# Nanobody variants against the PLEKHM2 RUN domain

A phenylalanine at the end of a helix is the landmark of this site on the RUN domain of human pleckstrin homology domain-containing family M member 2 (PLEKHM2). The binder, a 115-residue nanobody, closes around its ring. Every structure and every effect on binding described here is computed, and none is measured.

Target sequence: RNHDKVLQRLCEHLDHALLYGLQDLSSGYWVLVVHFTRREAIKQIEVLQHVATNLGRSRAWLYLALNENSLESYLRLFQENLGLLHKYYVKNALVCSHDHLTLFLTLVSGLEFIRFELDLDAP

Starting nanobody: QLQLVESGGGLVQAGGSMRLSCAASRNIVDFGTGWHRQAPGKQRELVAKIYDGRTNYADSVKGRFTISRDNTKNTVYLQMNSLKVEDTAVYYCAAYDPKLLQLYWGQGTQVTVSS

Predicted complex (target, then binder):
Amino acid sequence: RNHDKVLQRLCEHLDHALLYGLQDLSSGYWVLVVHFTRREAIKQIEVLQHVATNLGRSRAWLYLALNENSLESYLRLFQENLGLLHKYYVKNALVCSHDHLTLFLTLVSGLEFIRFELDLDAP
Amino acid sequence: QLQLVESGGGLVQAGGSMRLSCAASRNIVDFGTGWHRQAPGKQRELVAKIYDGRTNYADSVKGRFTISRDNTKNTVYLQMNSLKVEDTAVYYCAAYDPKLLQLYWGQGTQVTVSS
Repeated sequence: RNHDKVLQRLCEHLDHALLYGLQDLSSGYWVLVVHFTRREAIKQIEVLQHVATNLGRSRAWLYLALNENSLESYLRLFQENLGLLHKYYVKNALVCSHDHLTLFLTLVSGLEFIRFELDLDAP
Repeated sequence: QLQLVESGGGLVQAGGSMRLSCAASRNIVDFGTGWHRQAPGKQRELVAKIYDGRTNYADSVKGRFTISRDNTKNTVYLQMNSLKVEDTAVYYCAAYDPKLLQLYWGQGTQVTVSS
């Protein structure tokens, strides 16, 4: 459907923004976001049948955050925890720049008006 | 540019009903749309939202309010039943274009519920 294509492109843009500047691209941002993610959600993602890599778990995490409308809250935690982010990101990563992360927060602020029903366990 | 114009607000007695309308200046079929409200001295809060026929409501209005949308008229509606004094607020229509990542707001319409 037309809206499915729009939401898929939105998800790809969000994923690419989070991947930008990672020191180890093959691990994705999963290795960072586990520090902020509730235990029940971590267990949910780790047992997915068709998601076998940390890069895949990064995408599953993003989809869960979108389904729960919690991505904005996580991005605010990134602003508050820049020292931890530098462990996984180069200094000029999008999420490590206060100005770029603030702009990113502004762009995601409208997501509350979108209802996501993304499948976390999609290959 | 998208313009949103709310209408239908006013004074109503507790227990009564009211329907708000939000007319968009152009096609909103792919947009997420909804209503926020702001009571005096309080923060703006989400009331209801609708995207591609999927709806969500704040707990405080669930079962009493119904959001709907007519894409042929580019209009979003909020049917408010069993109104309480606590529902008194300025109600704002919002539309979000997920393609452009652009959020639009209306000017708001006052709803006053008297006891």

Numbering is sequential along each chain and follows no antibody scheme. The landmark is target Phe113, surrounded by the binder's framework residues His36, Leu46 and Trp105 and by parts of CDR2 and CDR3. CDR3 also reaches across the target helices bearing Val6, Leu10 and Leu107, while CDR2 meets target His3 and the loop from Ile114 to Glu117. Each step modifies the incumbent, the best design so far, and is judged against it.

## Step 1: Y96F

The Y96F variant, modelled with the target, is seemingly a weaker binder than the start. In CDR3, Tyr96 lies against target Gly110, Leu111, Phe113 and Ile114 and hydrogen bonds to the backbone of Leu107. Phenylalanine keeps the ring but lacks the hydroxyl, and the complex can no longer be placed reliably, which suggests that the bond helps seat the loop. Tyrosine stays.

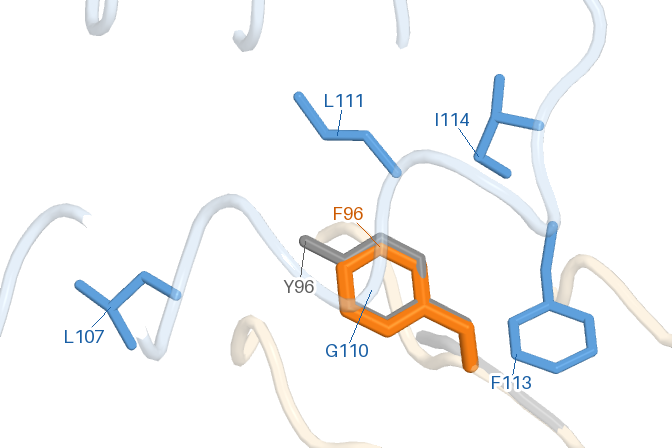
Y96F beside target Leu107, Gly110, Leu111, Phe113 and Ile114, with the old side chain gray, the new one orange and target residues blue. Throughout, dashed lines are the polar contacts of just the one model drawn; the discussion ignores those that don't recur across predictions.

## Step 2: D52L

The predicted effect of D52L is a large drop in target engagement. Asp52 in CDR2 rests against target His3 and hydrogen bonds to it. A leucine side chain cannot make that bond, but the variant has no trustworthy binding geometry, so the cause of the drop remains open. The change is discarded.

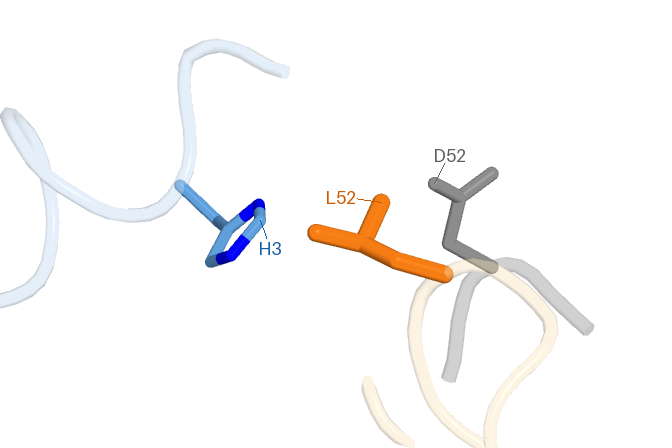
D52L near target His3, with the old binder laid onto the new pose.

## Step 3: T33L+L103V

Carrying T33L+L103V, the binder is expected to interact far more weakly than the incumbent. Thr33 in CDR1 only grazes target Phe113, whereas Leu103 in CDR3 presses on both Gly110 and Phe113. The new contacts are uncertain. Leucine might crowd the ring, or the shorter valine might fail to reach it, and the pair is dropped without either being singled out.

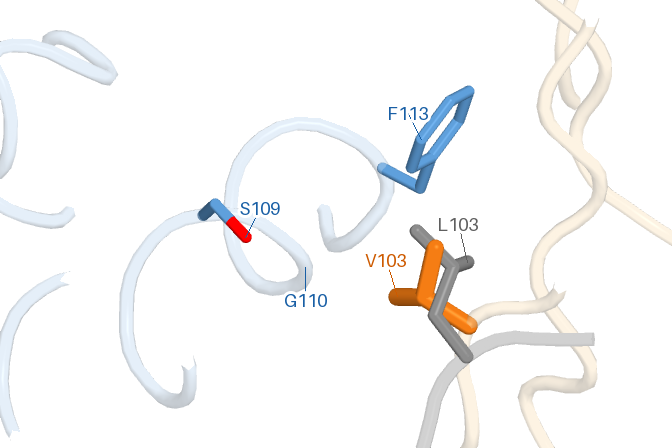
The L103V change with target Ser109, Gly110 and Phe113.

## Step 4: Y51S

Modelled in the complex, Y51S appears to be a much weaker binder. Tyr51 in CDR2 spans target His3, Leu7 and Ile114, bridging the first helix and the loop after Phe113. Serine is probably too small to cover that surface, and no dependable pose emerges. The incumbent stands.

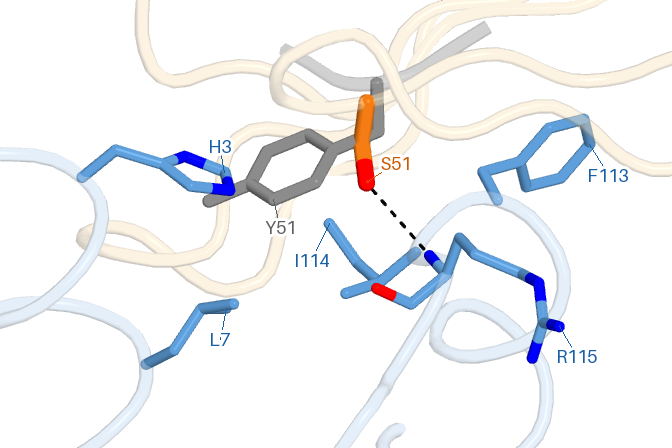
Y51S among target His3, Leu7, Phe113, Ile114 and Arg115.

## Step 5: Y96R

With Y96R, computed engagement falls far below the incumbent's, and the change is rejected. The binder's Tyr96 occupies a largely nonpolar patch around target Leu111 and Ile114. Arginine would bring a flexible, charged side chain there, presumably at a steep cost in lost hydration. The resulting placement is too doubtful to interpret.

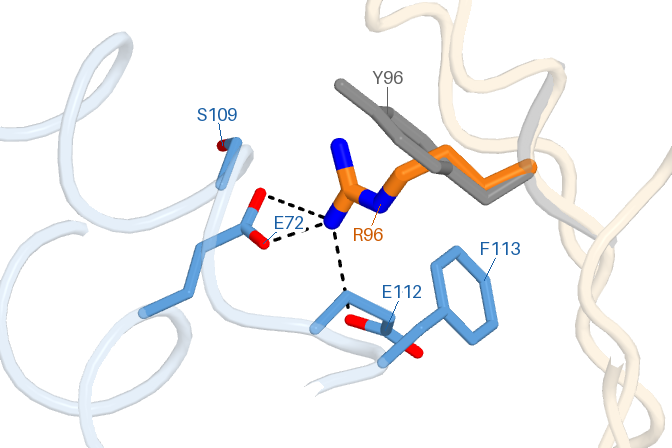
Y96R with target Glu72, Ser109, Glu112 and Phe113, the old binder superposed on the new pose.

## Step 6: P98I

The binder carrying P98I is predicted to form a far weaker interaction. Pro98 in CDR3 nestles against target Val6 and Ile114, while the isoleucine variant finds no convincing fit. Both side chains are hydrophobic, so the likely difference is proline's compact shape or its restraint of the backbone. Proline is retained.

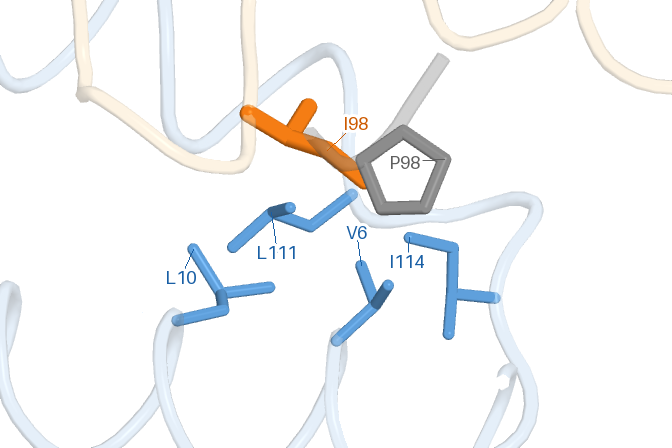
P98I with target Val6, Leu10, Leu111 and Ile114.

## Step 7: D52Y+T55E

The D52Y+T55E variant, as modelled, seems a far weaker binder. In the incumbent's CDR2, Asp52 hydrogen bonds to target His3, and the backbone of Thr55 bonds to target Arg115. Neither replacement can be located with confidence, so the contacts cannot apportion the loss between the added ring and the relocated negative charge. The start remains the incumbent.

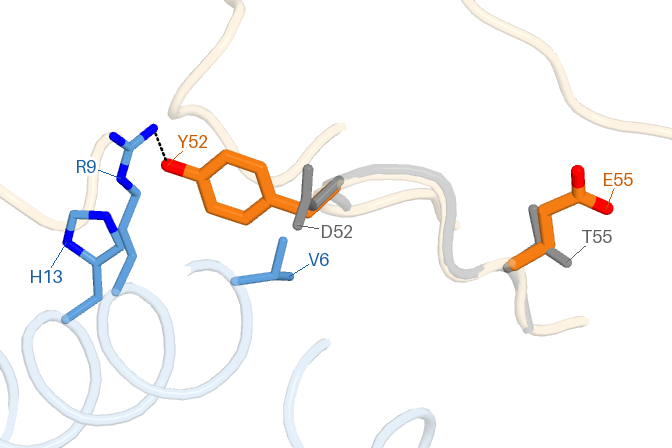
D52Y+T55E with target Val6, Arg9 and His13, the old binder overlaid on the new pose.

## Step 8: K99E

K99E improves predicted engagement relative to the incumbent. Lys99 in CDR3 leans on target Val6, one helical turn from Arg9. Glutamate reverses the charge and forms a salt bridge with that arginine, which plausibly outweighs the loss of a hydrogen bond from binder Arg54 to the backbone of target Arg115. K99E is carried forward.

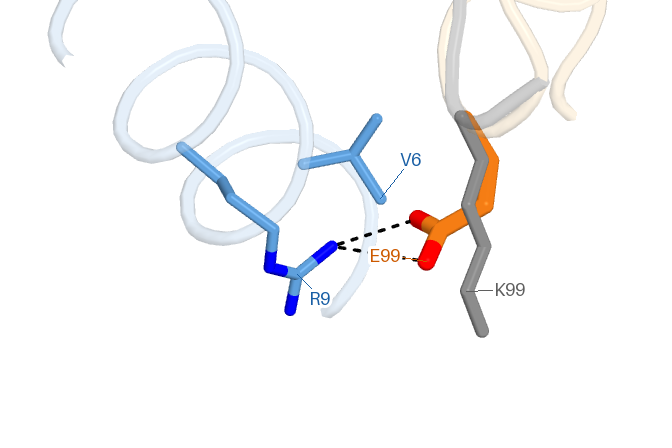
K99E beside target Val6 and Arg9.

## Step 9: D52W

Carrying D52W, the binder makes a computed interaction that roughly matches the incumbent's. Binder Asp52 here has a salt bridge to target Arg1 as well as its bond to His3, and tryptophan instead lies against both residues. Other contacts shift, and binder Glu99 loses its bridge to target Arg9. The broad indole may repay the lost polar contacts in a way leucine cannot. With no net gain, aspartate stays.

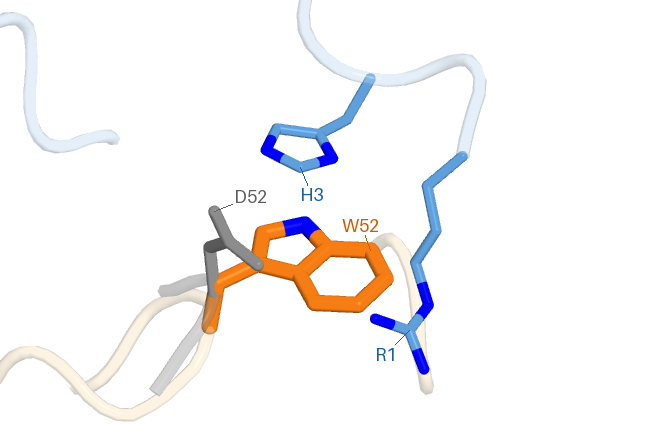
D52W beside target Arg1 and His3.

## Step 10: T33N

The modelled T33N variant is seemingly no different as a binder. Asparagine, like threonine, is small and polar and only brushes target Phe113. Elsewhere, binder Asp30 gains a hydrogen bond to target His3, but binder Asp52 approaches the like-charged target Asp4 and binder Arg54 loses its salt bridge to target Glu117. These shifts may cancel, and the change is not kept.

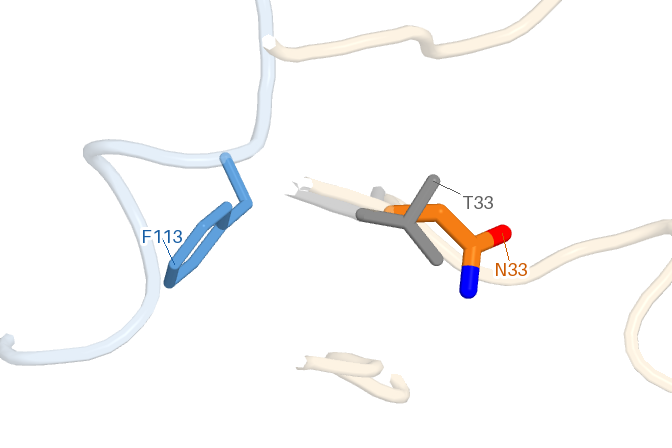
T33N next to target Phe113.

## Step 11: Y96F

On the K99E background, Y96F reduces predicted engagement. This time the pose is interpretable: the ring still meets target Gly110, Leu111, Phe113 and Ile114, but the hydrogen bond to the Leu107 backbone is gone. Although a few contacts move elsewhere, the simplest reading is that the hydroxyl supplies an anchor that ring packing cannot replace. The binder keeps Tyr96.

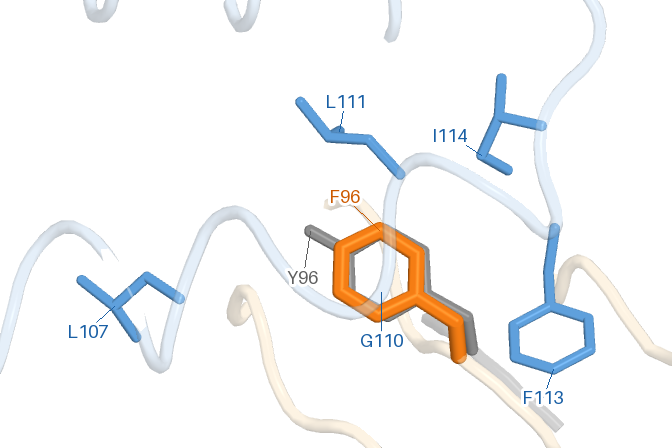
Y96F with target Leu107, Gly110, Leu111, Phe113 and Ile114.

## Step 12: E99V

With E99V, the binder is expected to hold the target slightly less well than the incumbent does. Valine trades the salt bridge to target Arg9 for nonpolar contact with Val6, and binder Leu101 slips off target Leu10. The new packing probably recovers part of what the charge pair provides. Glutamate remains.

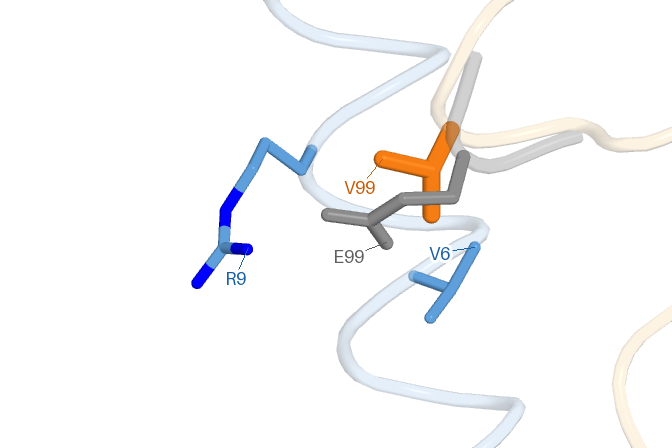
E99V beside target Val6 and Arg9.

## Step 13: T55P

The T55P variant, modelled with the target, appears to be a stronger binder. The backbone hydrogen bond from binder Thr55 to target Arg115 disappears, and proline scarcely reaches that residue. However, binder Tyr51 gains a hydrogen bond to target His3 and contact with Arg115, and binder Asp30 settles against the same histidine. Proline's own contacts do not explain the gain, though it may hold CDR2 in a favorable shape. T55P joins K99E in the incumbent.

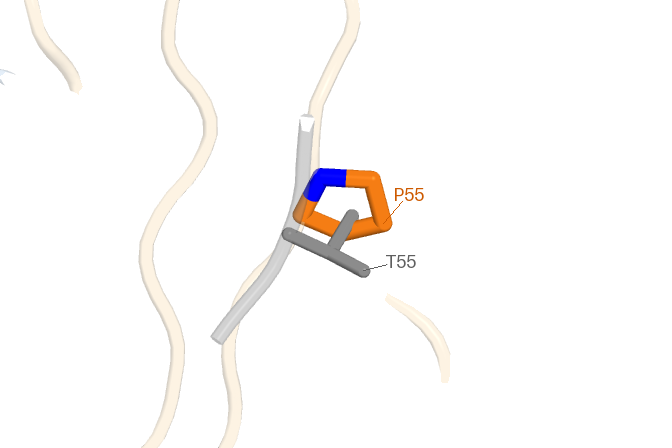
T55P, with no target residue close enough to be drawn.

## Step 14: L101W

The computed effect of L101W is a slight improvement in engagement. Leu101 in CDR3 touches target Leu10 and Leu107, and tryptophan keeps both while extending to His13 and Leu14. The larger ring apparently covers more of the mostly hydrophobic surface where these helices meet. The change is adopted.

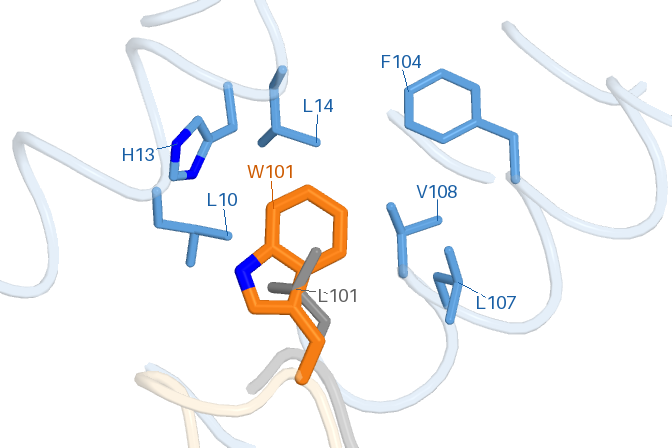
L101W with target Leu10, His13, Leu14, Phe104, Leu107 and Val108.

## Step 15: G32A+N56D

Carrying G32A+N56D, the binder is predicted to interact more strongly than the incumbent. In CDR1, Gly32 hardly reaches target Phe113 and Ile114, whereas alanine's methyl group sits against both. In CDR2, Asp56 makes fuller contact with target Arg115 than asparagine does and offers a complementary charge, although no salt bridge is seen.

Around that arginine, binder Lys49 comes into contact while Tyr51 and the like-charged Arg54 withdraw. Binder Trp101 also picks up target Phe104. Filling a small gap and easing repulsion could both contribute, but neither change is tested alone. Both go forward.

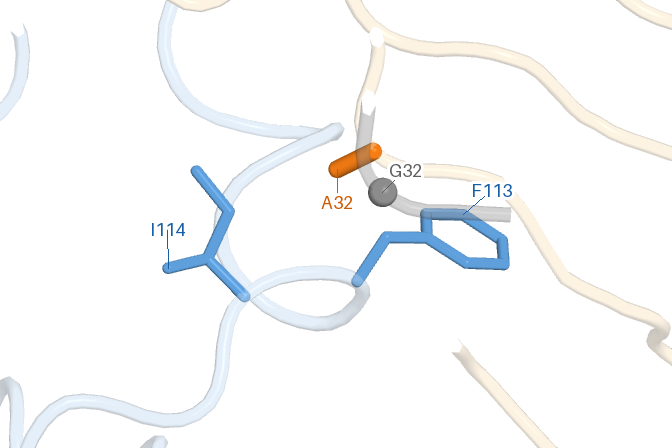
The G32A change beside target Phe113 and Ile114.

## Step 16: K49M

In the model, K49M looks a far weaker binder. Lys49 in CDR2 runs alongside target Phe113 and Arg115 and hydrogen bonds to the backbone of Glu112. Methionine offers similar length without the amine, and the complex loses any reliable orientation. That points to the charged, hydrogen-bonding tip as the important feature, and lysine stays.

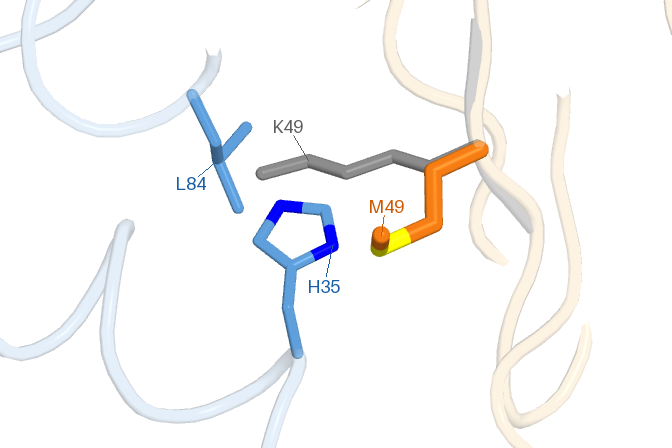
K49M with target His35 and Leu84, the old binder laid onto the new pose.

## Step 17: L103H

L103H sharply reduces predicted engagement. The incumbent's Leu103 covers target Ser109, Gly110 and Phe113, but histidine leaves them for Thr106. Binder Ala32 also loses target Ile114, and binder Lys49 and Asp56 lose target Arg115. A flat, polar ring seems poorly suited to the shallow spot that glycine leaves on the helix. The change is set aside.

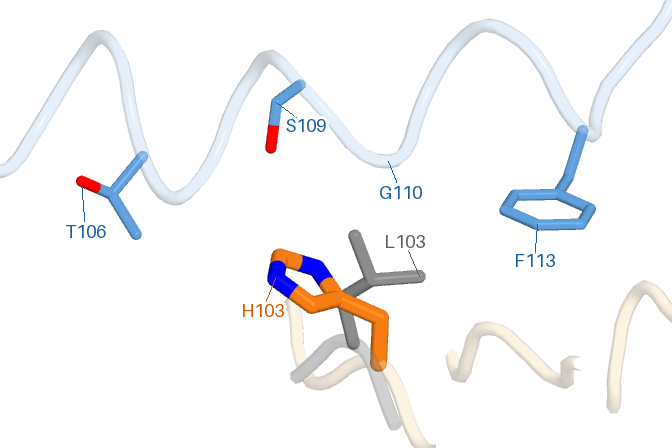
L103H with target Thr106, Ser109, Gly110 and Phe113.

## Step 18: Y96F+W101L

Bearing Y96F+W101L, the binder forms a weaker computed interaction than the incumbent. Its Phe96 preserves the ring contacts but lacks the bond to the backbone of target Leu107, and its Leu101 gives up target His13, Leu14 and Phe104. The earlier single changes suggest that both contribute, and neither is kept.

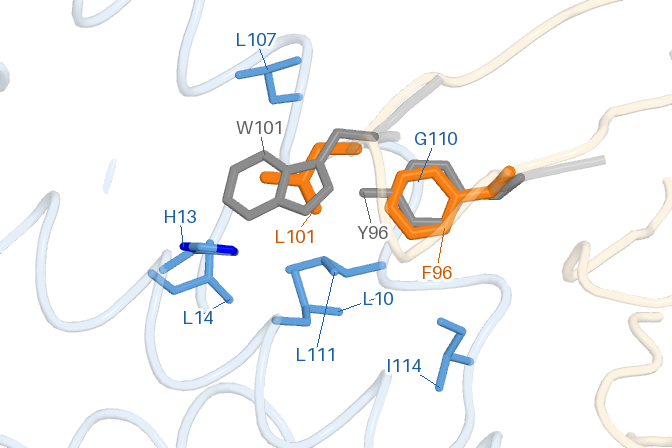
Y96F+W101L with target Leu10, His13, Leu14, Leu107, Gly110, Leu111 and Ile114.

## Step 19: L103T

The L103T variant, modelled in complex, is seemingly a weaker binder. Shorter and more polar than leucine, threonine only skims target Gly110 and Phe113, and binder Tyr96 loses its hydrogen bond to target Leu107. Leucine's reach may therefore help position the rest of CDR3. The incumbent is unchanged.

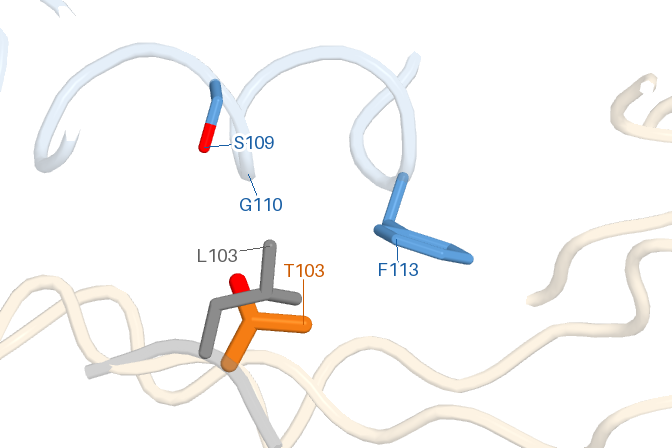
L103T with target Ser109, Gly110 and Phe113.

## The final design: G32A+T55P+N56D+K99E+L101W

The best design overall combines these changes and is predicted to bind far better than the start, with a confidently modelled interface.

Final nanobody: QLQLVESGGGLVQAGGSMRLSCAASRNIVDFATGWHRQAPGKQRELVAKIYDGRPDYADSVKGRFTISRDNTKNTVYLQMNSLKVEDTAVYYCAAYDPELWQLYWGQGTQVTVSS

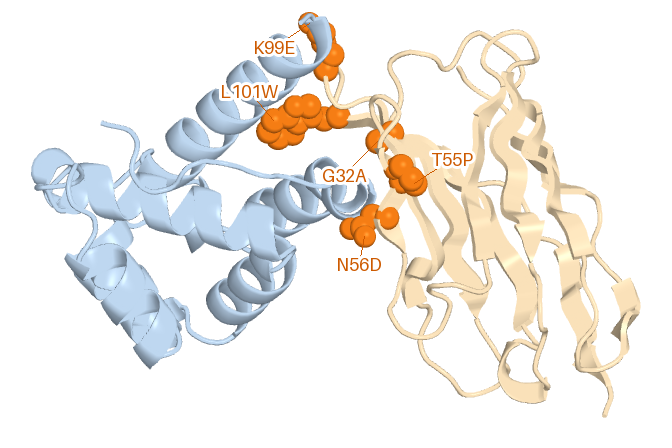
The whole final complex, with the target pale blue, the binder pale orange and the side chains that differ from the start as orange spheres.

## What this target wants from a binder

The predictions favor a close, largely hydrophobic enclosure for target Phe113. Binder His36, Leu46, Ala94 and Trp105 line it but are never varied, and position 103 does best with leucine's nonpolar reach. Beside it, binder Lys49 and Tyr96 hydrogen bond to the target backbone, while the ring of Tyr51 and the compact Pro98 bridge the target's first helix and Ile114.

Toward the edges, the models prefer an acid at binder position 99, facing target Arg9, proline at 55 and, slightly, tryptophan at 101. Binder Ala32 and Asp56 are favored as a pair. There is some latitude at binder position 33, which accepts threonine or asparagine, and at 52, which accepts aspartate or tryptophan but not leucine.

The changes to avoid, on these predictions, are those that remove the binder's backbone-binding groups at 49 or 96, put arginine at 96, cut Tyr51 down to serine, exchange Pro98 for isoleucine, or make position 103 shorter or more polar.